# Nanobody variants against a 2Fe-2S ferredoxin-type protein

The target is a 2Fe-2S ferredoxin-type domain-containing protein from Betaproteobacteria.

Target sequence: MSETAPQPVFRVTLLPGGETFDCAADQPLMLAGLAAGVALPWSCRNGTCRTCISQLLQGRIEHNIPWPGLSAEEKAQGWVLPCVACPRSDVTLQCV

Starting nanobody (VHH), numbered sequentially along the chain: QVQLVESGGGLVQAGGSLRLSCAASGFSSSISRMGWYRQAPGKQRELVAAIFARDITYYGDSVKGRFTISRGNAKNTVYLQMNSLSVEDTAVYYCARNDGTYTDVLNAEAVEYWGQGTQVTVSS

Predicted structure:
């Protein structure tokens, strides 16, 4: 009986396109978007490069690895890597 | 001591334009998320516009296409260019600022610093 209670589920909005999808708190944003069939502007799917870099406009996230490929300055400026970022609230991301 | 000072408000005829400025001083960080909110009498304070890294911007639906937020060269000043004003734009406009990692300037309850506000009145 190791299956726990469901994680909170949050709404994710991608800009500028305006697409939305749901993402559980323990799921990386990129994977939830792909699973929902959303046309993602991100080209990298393996989570090992910076091609998924996005600006977090609203909400909270937590990266699920200790050393995401972001500098201290990039983190301070609000950049996130959706391939390894899990939501902690509803979030709005600006894709580059 | 930190301070946000708004300026540029006033009385304008419908269809007119105003440019608001917000000057930030005393902040130790040069990295910030800044924005503009407004509050009309009897209404809740609402987001108008915000500006992020690499000048990524966000606008409330009611002002898209009419208002433009920008930063000054020194990055301590933000502007709000308001065009095609209507009576519904009458409000006190507040500068908002958040410092720090992944802060949410788009949620009024999460705004860290507010200015004192500047009145914008649009006459018909």
């Amino acid at each position: 009986m190791s299956e726990t209670a469901p994680q909170p589920v949050f709404r994710v909005t991608l800009l500028p396109g305006g697409e939305t999808f749901d993402c559980a708190a323990d799921q990386p944003l990129m994977l939830a978007g792909l699973a929902a069939g959303v046309a993602l502007p991100w080209s990298c799917r393996n989570g090992t490069c910076r091609t998924c870099i996005s600006q977090l406009l609203q909400g909270r996230i937590e990266h699920n690895i200790p050393w995401p490929g972001l500098s201290a300055e990039e983190k301070a400026q609000g950049w996130v890597l959706p391939c390894v970022a899990c939501p902690r609230s509803d979030v709005t991301l600006q894709c580059v | 001591q930190v301070q946000l000072v708004e300026s540029g408000g006033g009385l304008v005829q419908a269809g007119g334009s105003l440019r608001l400025s917000c000057a930030a001083s005393g902040f130790s960080s040069s990295i910030s998320r800044m924005g503009w909110y407004r509050q009309a009498p009897g209404k809740q304070r609402e987001l108008v516009a915000a500006i992020f890294a690499r000048d990524i911007t966000y606008y409330g639906d009611s002002v898209k296409g009419r208002f433009t937020i920008s930063r000054g060269n020194a990055k301590n000043t933000v502007y709000l260019q308001m065009n095609s004003l209507s009576v519904e734009d009458t409000a006190v406009y507040y500068c908002a600022r958040n410092d720090g990692t992944y802060t949410d300037v788009l949620n009024a309850e999460a705004v860290e610093y507010w200015g004192q506000g500047t009145q914008v009145t649009v006459s018909s």

Every structure and every effect on binding here is computed, so treat each as a plausible guess and not as a measurement.

## Contacting side chains across the CDR loops

Q: Does R33I leave the nanobody's binding intact?

A: No, it is predicted to impair binding severely, and the starting design remains the current lead. Binder R33, in CDR1, hydrogen-bonds to target Q55 and to the backbone of target L56. Isoleucine is shorter and has no side-chain donor, which probably explains the loss. The variant cannot be placed reliably on the target, so its own contacts are unknown.

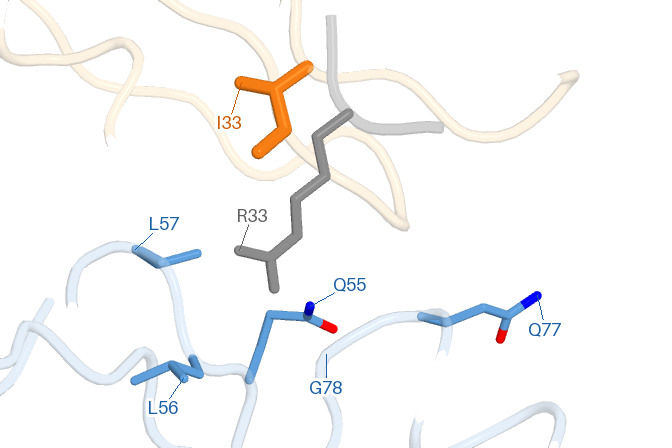
R33I, with the old side chain in gray, the new one in orange, and target Q55, L56, L57, Q77 and G78 in blue. Only one of the repeated predictions is pictured each time, with dashes for its possible hydrogen bonds; the discussion ignores those that don't recur across predictions.

Q: Would D104L tighten or loosen the grip on the target?

A: Loosen it, by prediction. Binder D104, in CDR3, rests against target Q58, while the leucine variant has no dependable placement. A bulkier, nonpolar side chain may fit poorly beside that glutamine.

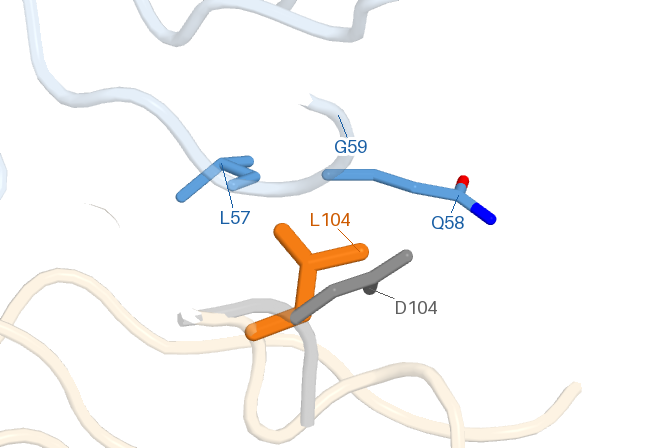
D104L beside target L57, Q58 and G59.

Q: How does the R54V variant bind compared with the current lead?

A: It is predicted to bind more weakly. Binder R54, in CDR2, lies against target W79, and arginine's long chain and flat, charged tip generally suit an aromatic ring. Valine may be too short to replace it, though the variant's position is too uncertain to confirm this.

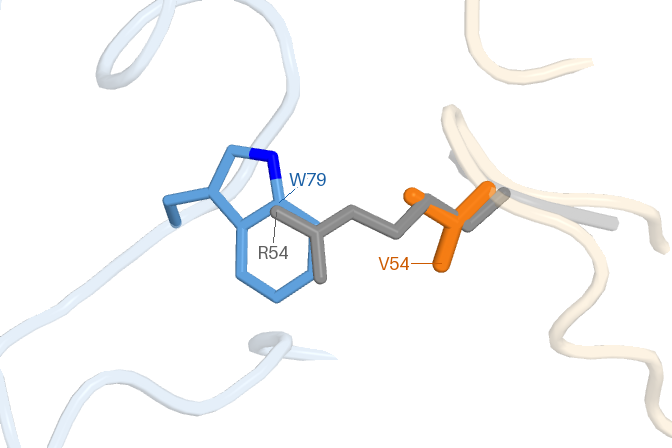
R54V with target W79.

Q: Does Y58E leave binding intact?

A: No, it is expected to impair binding. Binder Y58, in CDR2, leans on target L15, and no trustworthy arrangement emerges with glutamate. Replacing an aromatic ring with a charge next to a leucine probably sacrifices a hydrophobic contact.

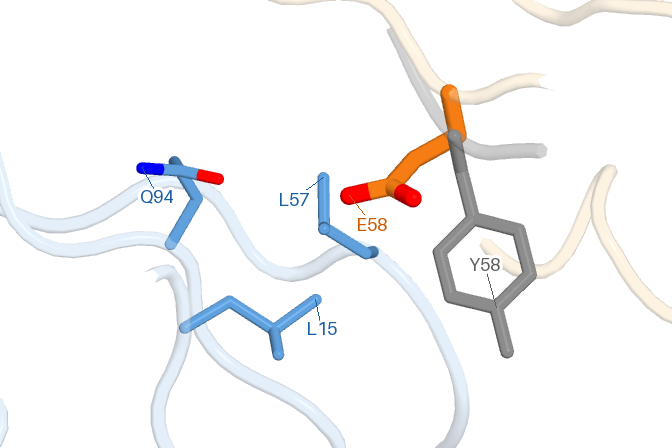
Y58E near target L15, L57 and Q94.

Q: Would R54W tighten or loosen the grip?

A: It is predicted to loosen it greatly. Swapping binder R54 for tryptophan could in principle stack a ring on target W79, but the variant finds no convincing fit. Since valine also fares worse, the site seems to prefer arginine's flexible reach or charge to hydrophobicity alone.

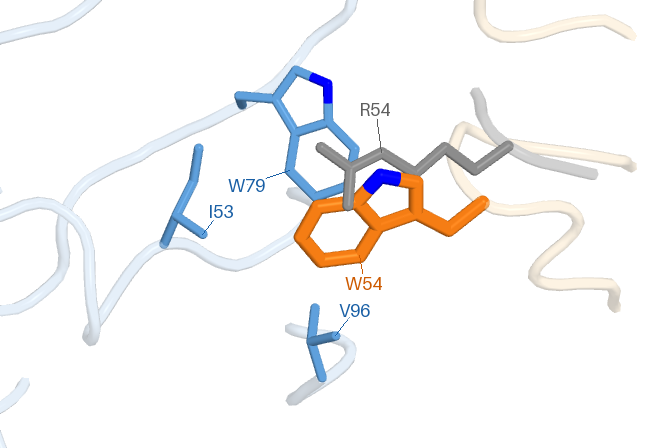
R54W with target I53, W79 and V96.

Q: How does the Y58H variant compare with the current lead?

A: Its computed binding is weaker, and its contacts are unresolved. Histidine keeps a ring but is smaller and more polar than tyrosine. Together with Y58E, this suggests that target L15 is best covered by a broad, mostly nonpolar surface.

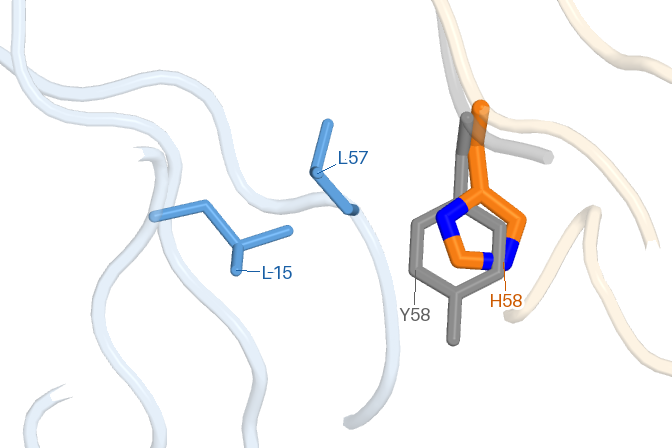
Y58H beside target L15 and L57.

Q: Does F52M leave binding intact?

A: No, predicted binding falls sharply. Binder F52, in CDR2, sits against Q55 and L57 on a target strand. Methionine is also hydrophobic, yet the variant has no well-defined binding position. The flat, rigid shape of the ring may matter as much as its oiliness.

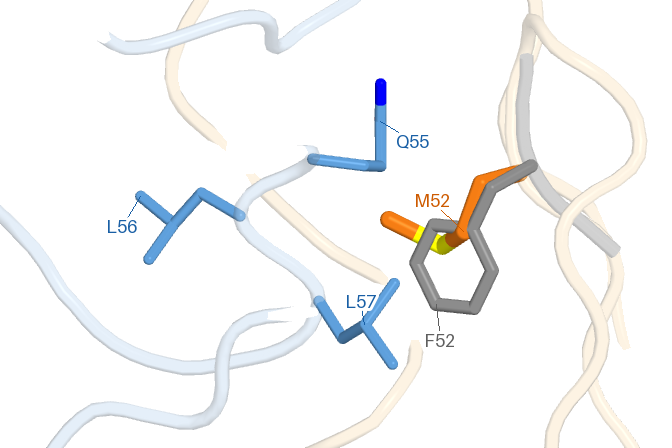
F52M laid onto the earlier design's pose, with target Q55, L56 and L57.

Q: Would R33Y tighten or loosen the grip?

A: Loosen it a great deal, according to the prediction, so the starting design is still the current lead. Tyrosine can donate a hydrogen bond, but its stiff ring probably cannot reach target Q55 and the L56 backbone as binder R33 does. As with isoleucine, the variant's placement is unreliable.

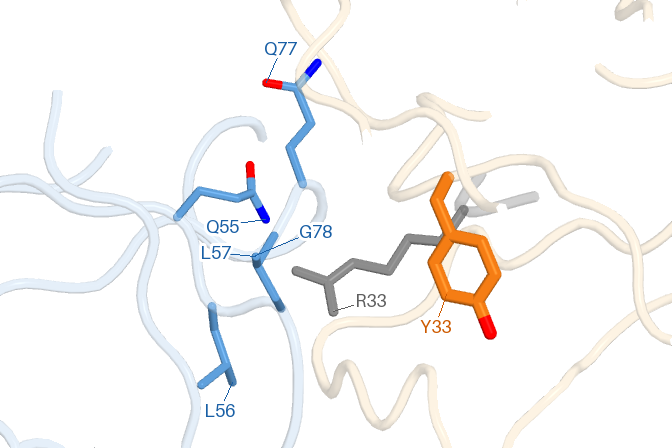
R33Y among target Q55, L56, L57, Q77 and G78.

## Along CDR3

Q: How does the A110D variant bind compared with the current lead?

A: It is predicted to bind more tightly and becomes the current lead. Neither alanine nor aspartate at this CDR3 position touches the target consistently in this comparison. Elsewhere, binder Y102 gains contact with target H63 and W79, while binder R33 loses its hydrogen bonds to target Q55 and the L56 backbone. The loop may settle differently, but the contacts do not clearly explain the gain.

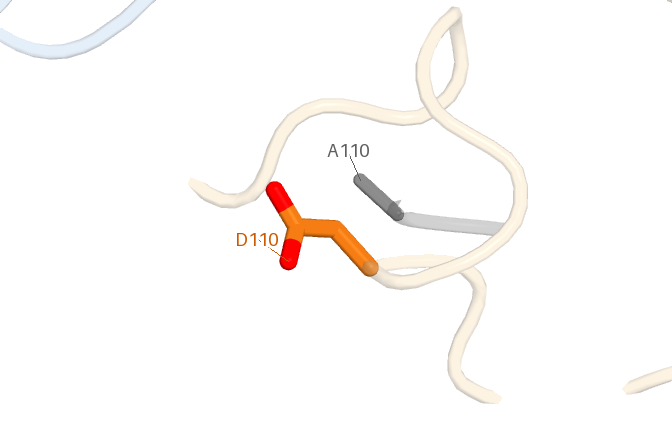
A110D, with no target residue close enough to be drawn.

Q: Does V105L leave binding intact?

A: Yes, and it is predicted to improve it, so the current lead now carries V105L+A110D. Binder position 105 makes no persistent target contact before or after the substitution, but neighbouring D104 now also meets target G59. Leucine, which lacks valine's branching next to the backbone, may help indirectly by letting CDR3 adjust its shape.

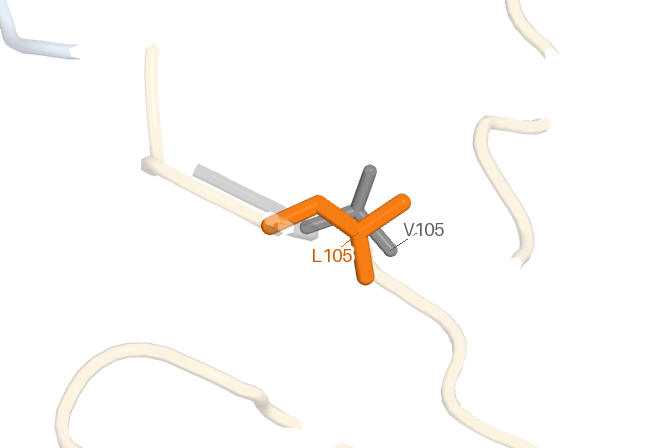
V105L, with no target residue near enough to show.

## CDR2 positions 52 and 53 and CDR3 position 104

Q: Would A53L tighten or loosen the grip?

A: It is expected to loosen it drastically. Binder A53, in CDR2, tucks its methyl group against target W79. The leucine variant cannot be positioned with any certainty, and a reasonable inference is that the larger side chain has no room beside the ring.

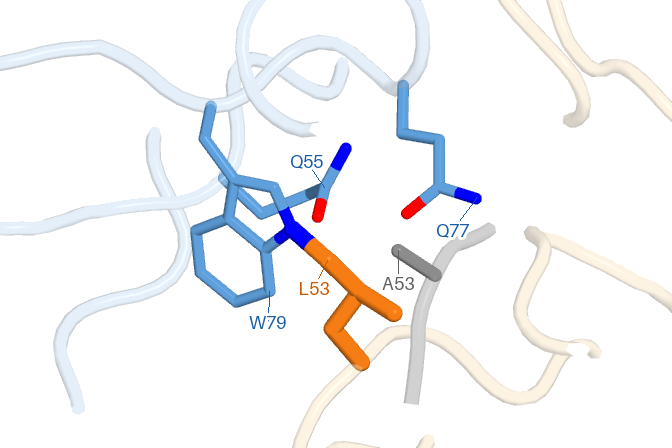
A53L near target Q55, Q77 and W79.

Q: With V105L+A110D in place, how does an F52M variant compare with the current lead?

A: It is predicted to bind far more weakly, as it does in the starting background. Again no dependable complex emerges once the ring against target Q55 and L57 is gone. The CDR3 substitutions apparently do not relieve the need for binder F52.

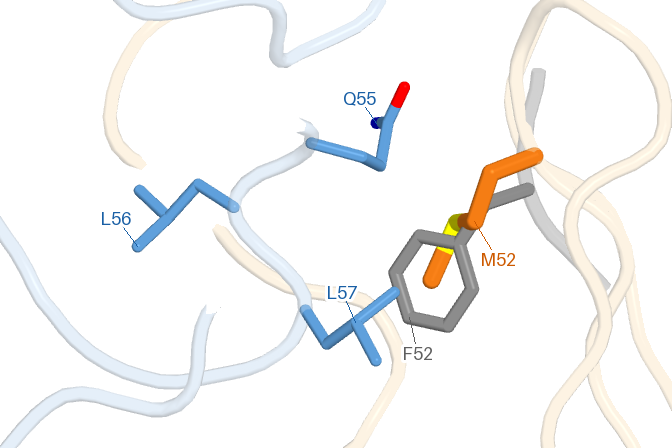
F52M with target Q55, L56 and L57.

Q: Does D104Y leave binding intact?

A: No, modelled binding is badly impaired. In the current lead, binder D104 touches target Q58 and G59 and hydrogen-bonds to the G59 backbone. Tyrosine's contacts cannot be assigned, but a large ring could obstruct such a close approach, in keeping with the D104L result.

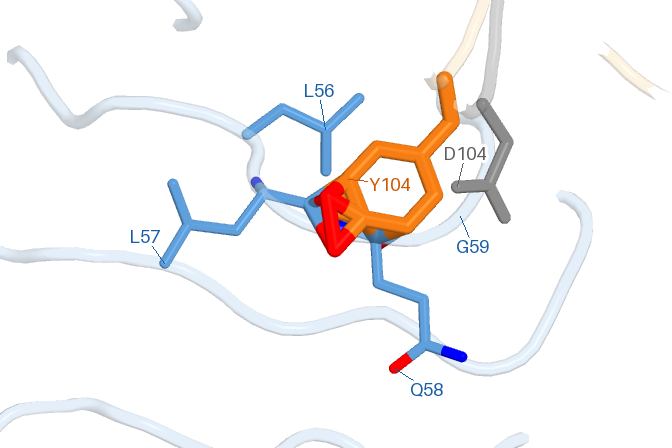
D104Y beside target L56, L57, Q58 and G59.

Q: Would A53E tighten or loosen the grip?

A: Loosen it greatly, by prediction, leaving the variant without a clear seat on the target. Glutamate brings length and charge to the spot where binder A53 meets target W79. Because uncharged leucine also fares badly, size is the simplest shared explanation.

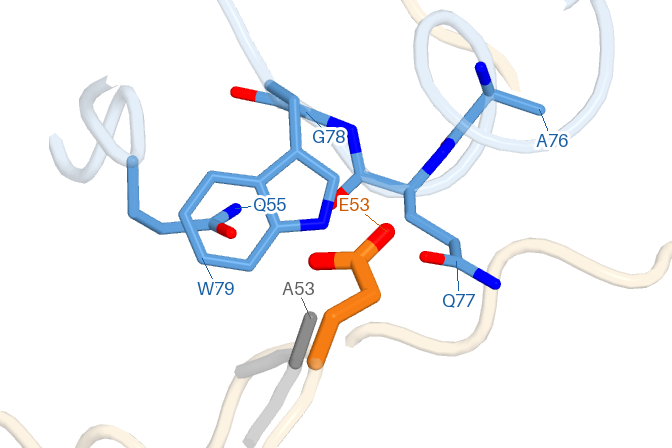
A53E laid onto the earlier design's pose, with target Q55, A76, Q77, G78 and W79.

Q: How does the F52D variant bind compared with the current lead?

A: Its predicted binding is far weaker, and its orientation is uncertain. Short, charged aspartate is unlikely to cover target Q55 and L57 as binder F52 does. With methionine failing too, the position appears to need both nonpolar surface and a ring's shape.

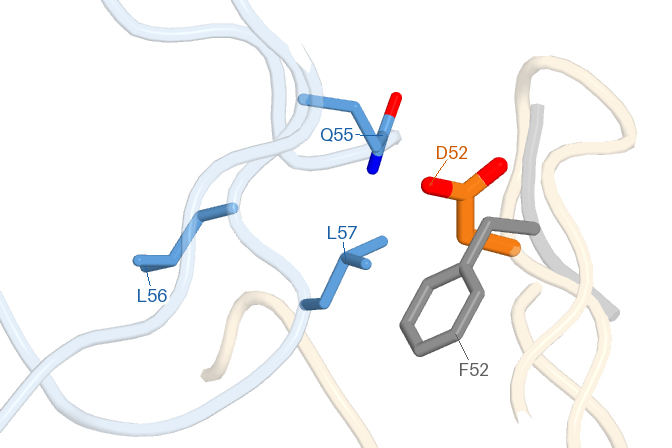
F52D laid onto the earlier design's pose, with target Q55, L56 and L57.

Q: Does D104G leave binding intact?

A: Yes, and predicted binding improves, making D104G+V105L+A110D the current lead. Aspartate's packing against target Q58 and G59 disappears, and binder G104 hydrogen-bonds to target G59 backbone to backbone. With no side chain, glycine may let the chains approach more comfortably.

Other contacts shift too. Binder R33 gains a hydrogen bond to the backbone of target A76 and settles against target Q77 and G78. Binder Y102 loses contact with target L56 and G78, along with its hydrogen bond to the target W79 backbone. The gain may reflect this whole rearrangement.

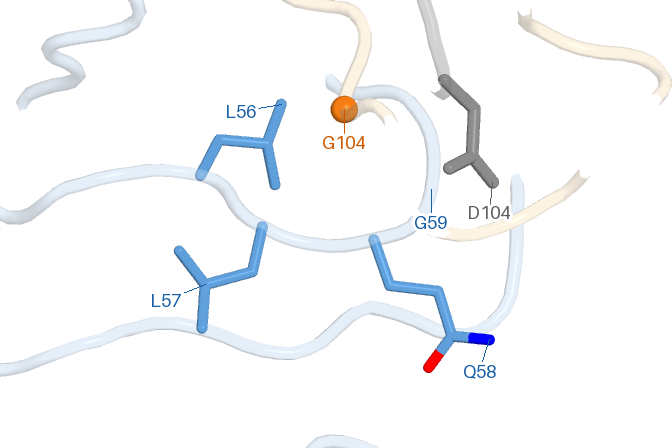
D104G beside target L56, L57, Q58 and G59.

Q: Would G104R tighten or loosen the grip?

A: It is predicted to loosen it severely, so glycine stays. The arginine variant gives no reliable picture of the complex. Its long side chain probably disrupts the backbone pairing between binder G104 and target G59. Leucine, tyrosine and arginine differ in chemistry, yet each loses to the smaller residue it replaces, which points to bulk as the problem.

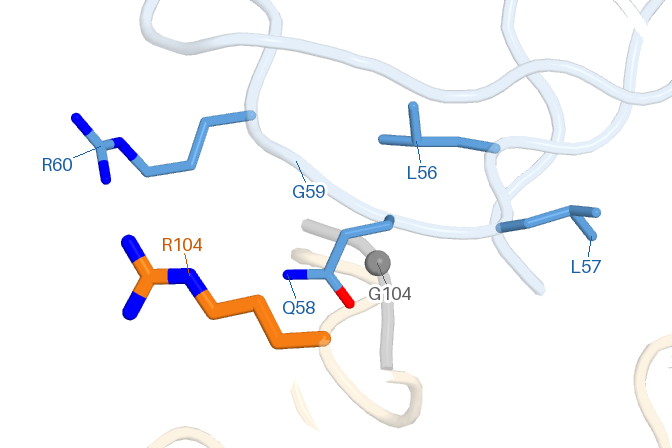
G104R with target L56, L57, Q58, G59 and R60.

## CDR3 position 102

Q: How does the Y102W variant bind compared with the current lead?

A: It is predicted to bind about as well, and the current lead keeps tyrosine. Both binder residues form a backbone hydrogen bond with target I61 and nestle against target I61, H63, K75 and V80. Tryptophan also reaches target P68 and L70. The site seems to have room for a larger ring, but the added contacts bring no evident benefit.

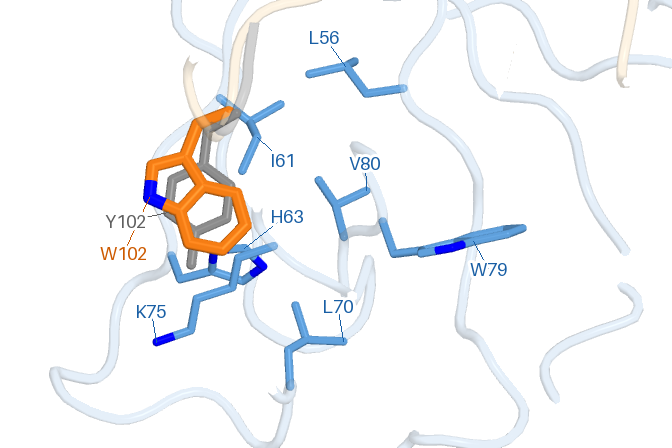
Y102W among target L56, I61, H63, L70, K75, W79 and V80.

## The whole interface

The best design overall is D104G+V105L+A110D. It is predicted to bind far better than the start, with moderate confidence in the modelled interface.

Its sequence: QVQLVESGGGLVQAGGSLRLSCAASGFSSSISRMGWYRQAPGKQRELVAAIFARDITYYGDSVKGRFTISRGNAKNTVYLQMNSLSVEDTAVYYCARNDGTYTGLLNAEDVEYWGQGTQVTVSS

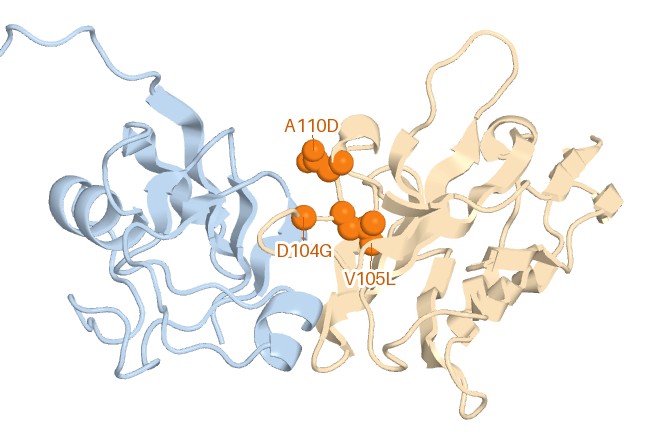
The whole complex, with the target in pale blue, the binder in pale orange and the D104G+V105L+A110D substitutions as orange spheres.

## What this target wants from a binder

The predictions favor a CDR3 that runs closely along the target from L57 to I61. Backbone hydrogen bonds join binder Y102 to target I61, binder G104 to target G59, and binder L105 and L106 to target L57. Glycine is the best residue tried at binder position 104, while either tyrosine or tryptophan serves at 102.

They also favor leucine at binder position 105 and aspartate at 110. In the best design, binder D110 forms a salt bridge with target R60. Neither that bridge nor the L105 backbone bond is steady when its substitution first appears, so neither is an established cause of the gain. Nearby, binder T101 meets target K75, binder T103 meets target R60, and binder N107 hydrogen-bonds to target Q58, though no trial tests these positions.

In CDR1 and CDR2, the predictions favor keeping the starting side chains. Binder R33 offers a long hydrogen-bond donor to the target backbone, F52 lays a ring on target Q55 and L57, and Y58 covers target L15. Target W79 is best served by the binder's small A53 beside its flexible, charged R54. Binder I31, against target Q77, and I56, against target Q55 and Q94, are untested.

On the binder, the predictions argue against bulk at 53 and 104, hydrophobic replacements for the arginines at 33 and 54, removal of the ring at 52, and smaller, more polar side chains at 58.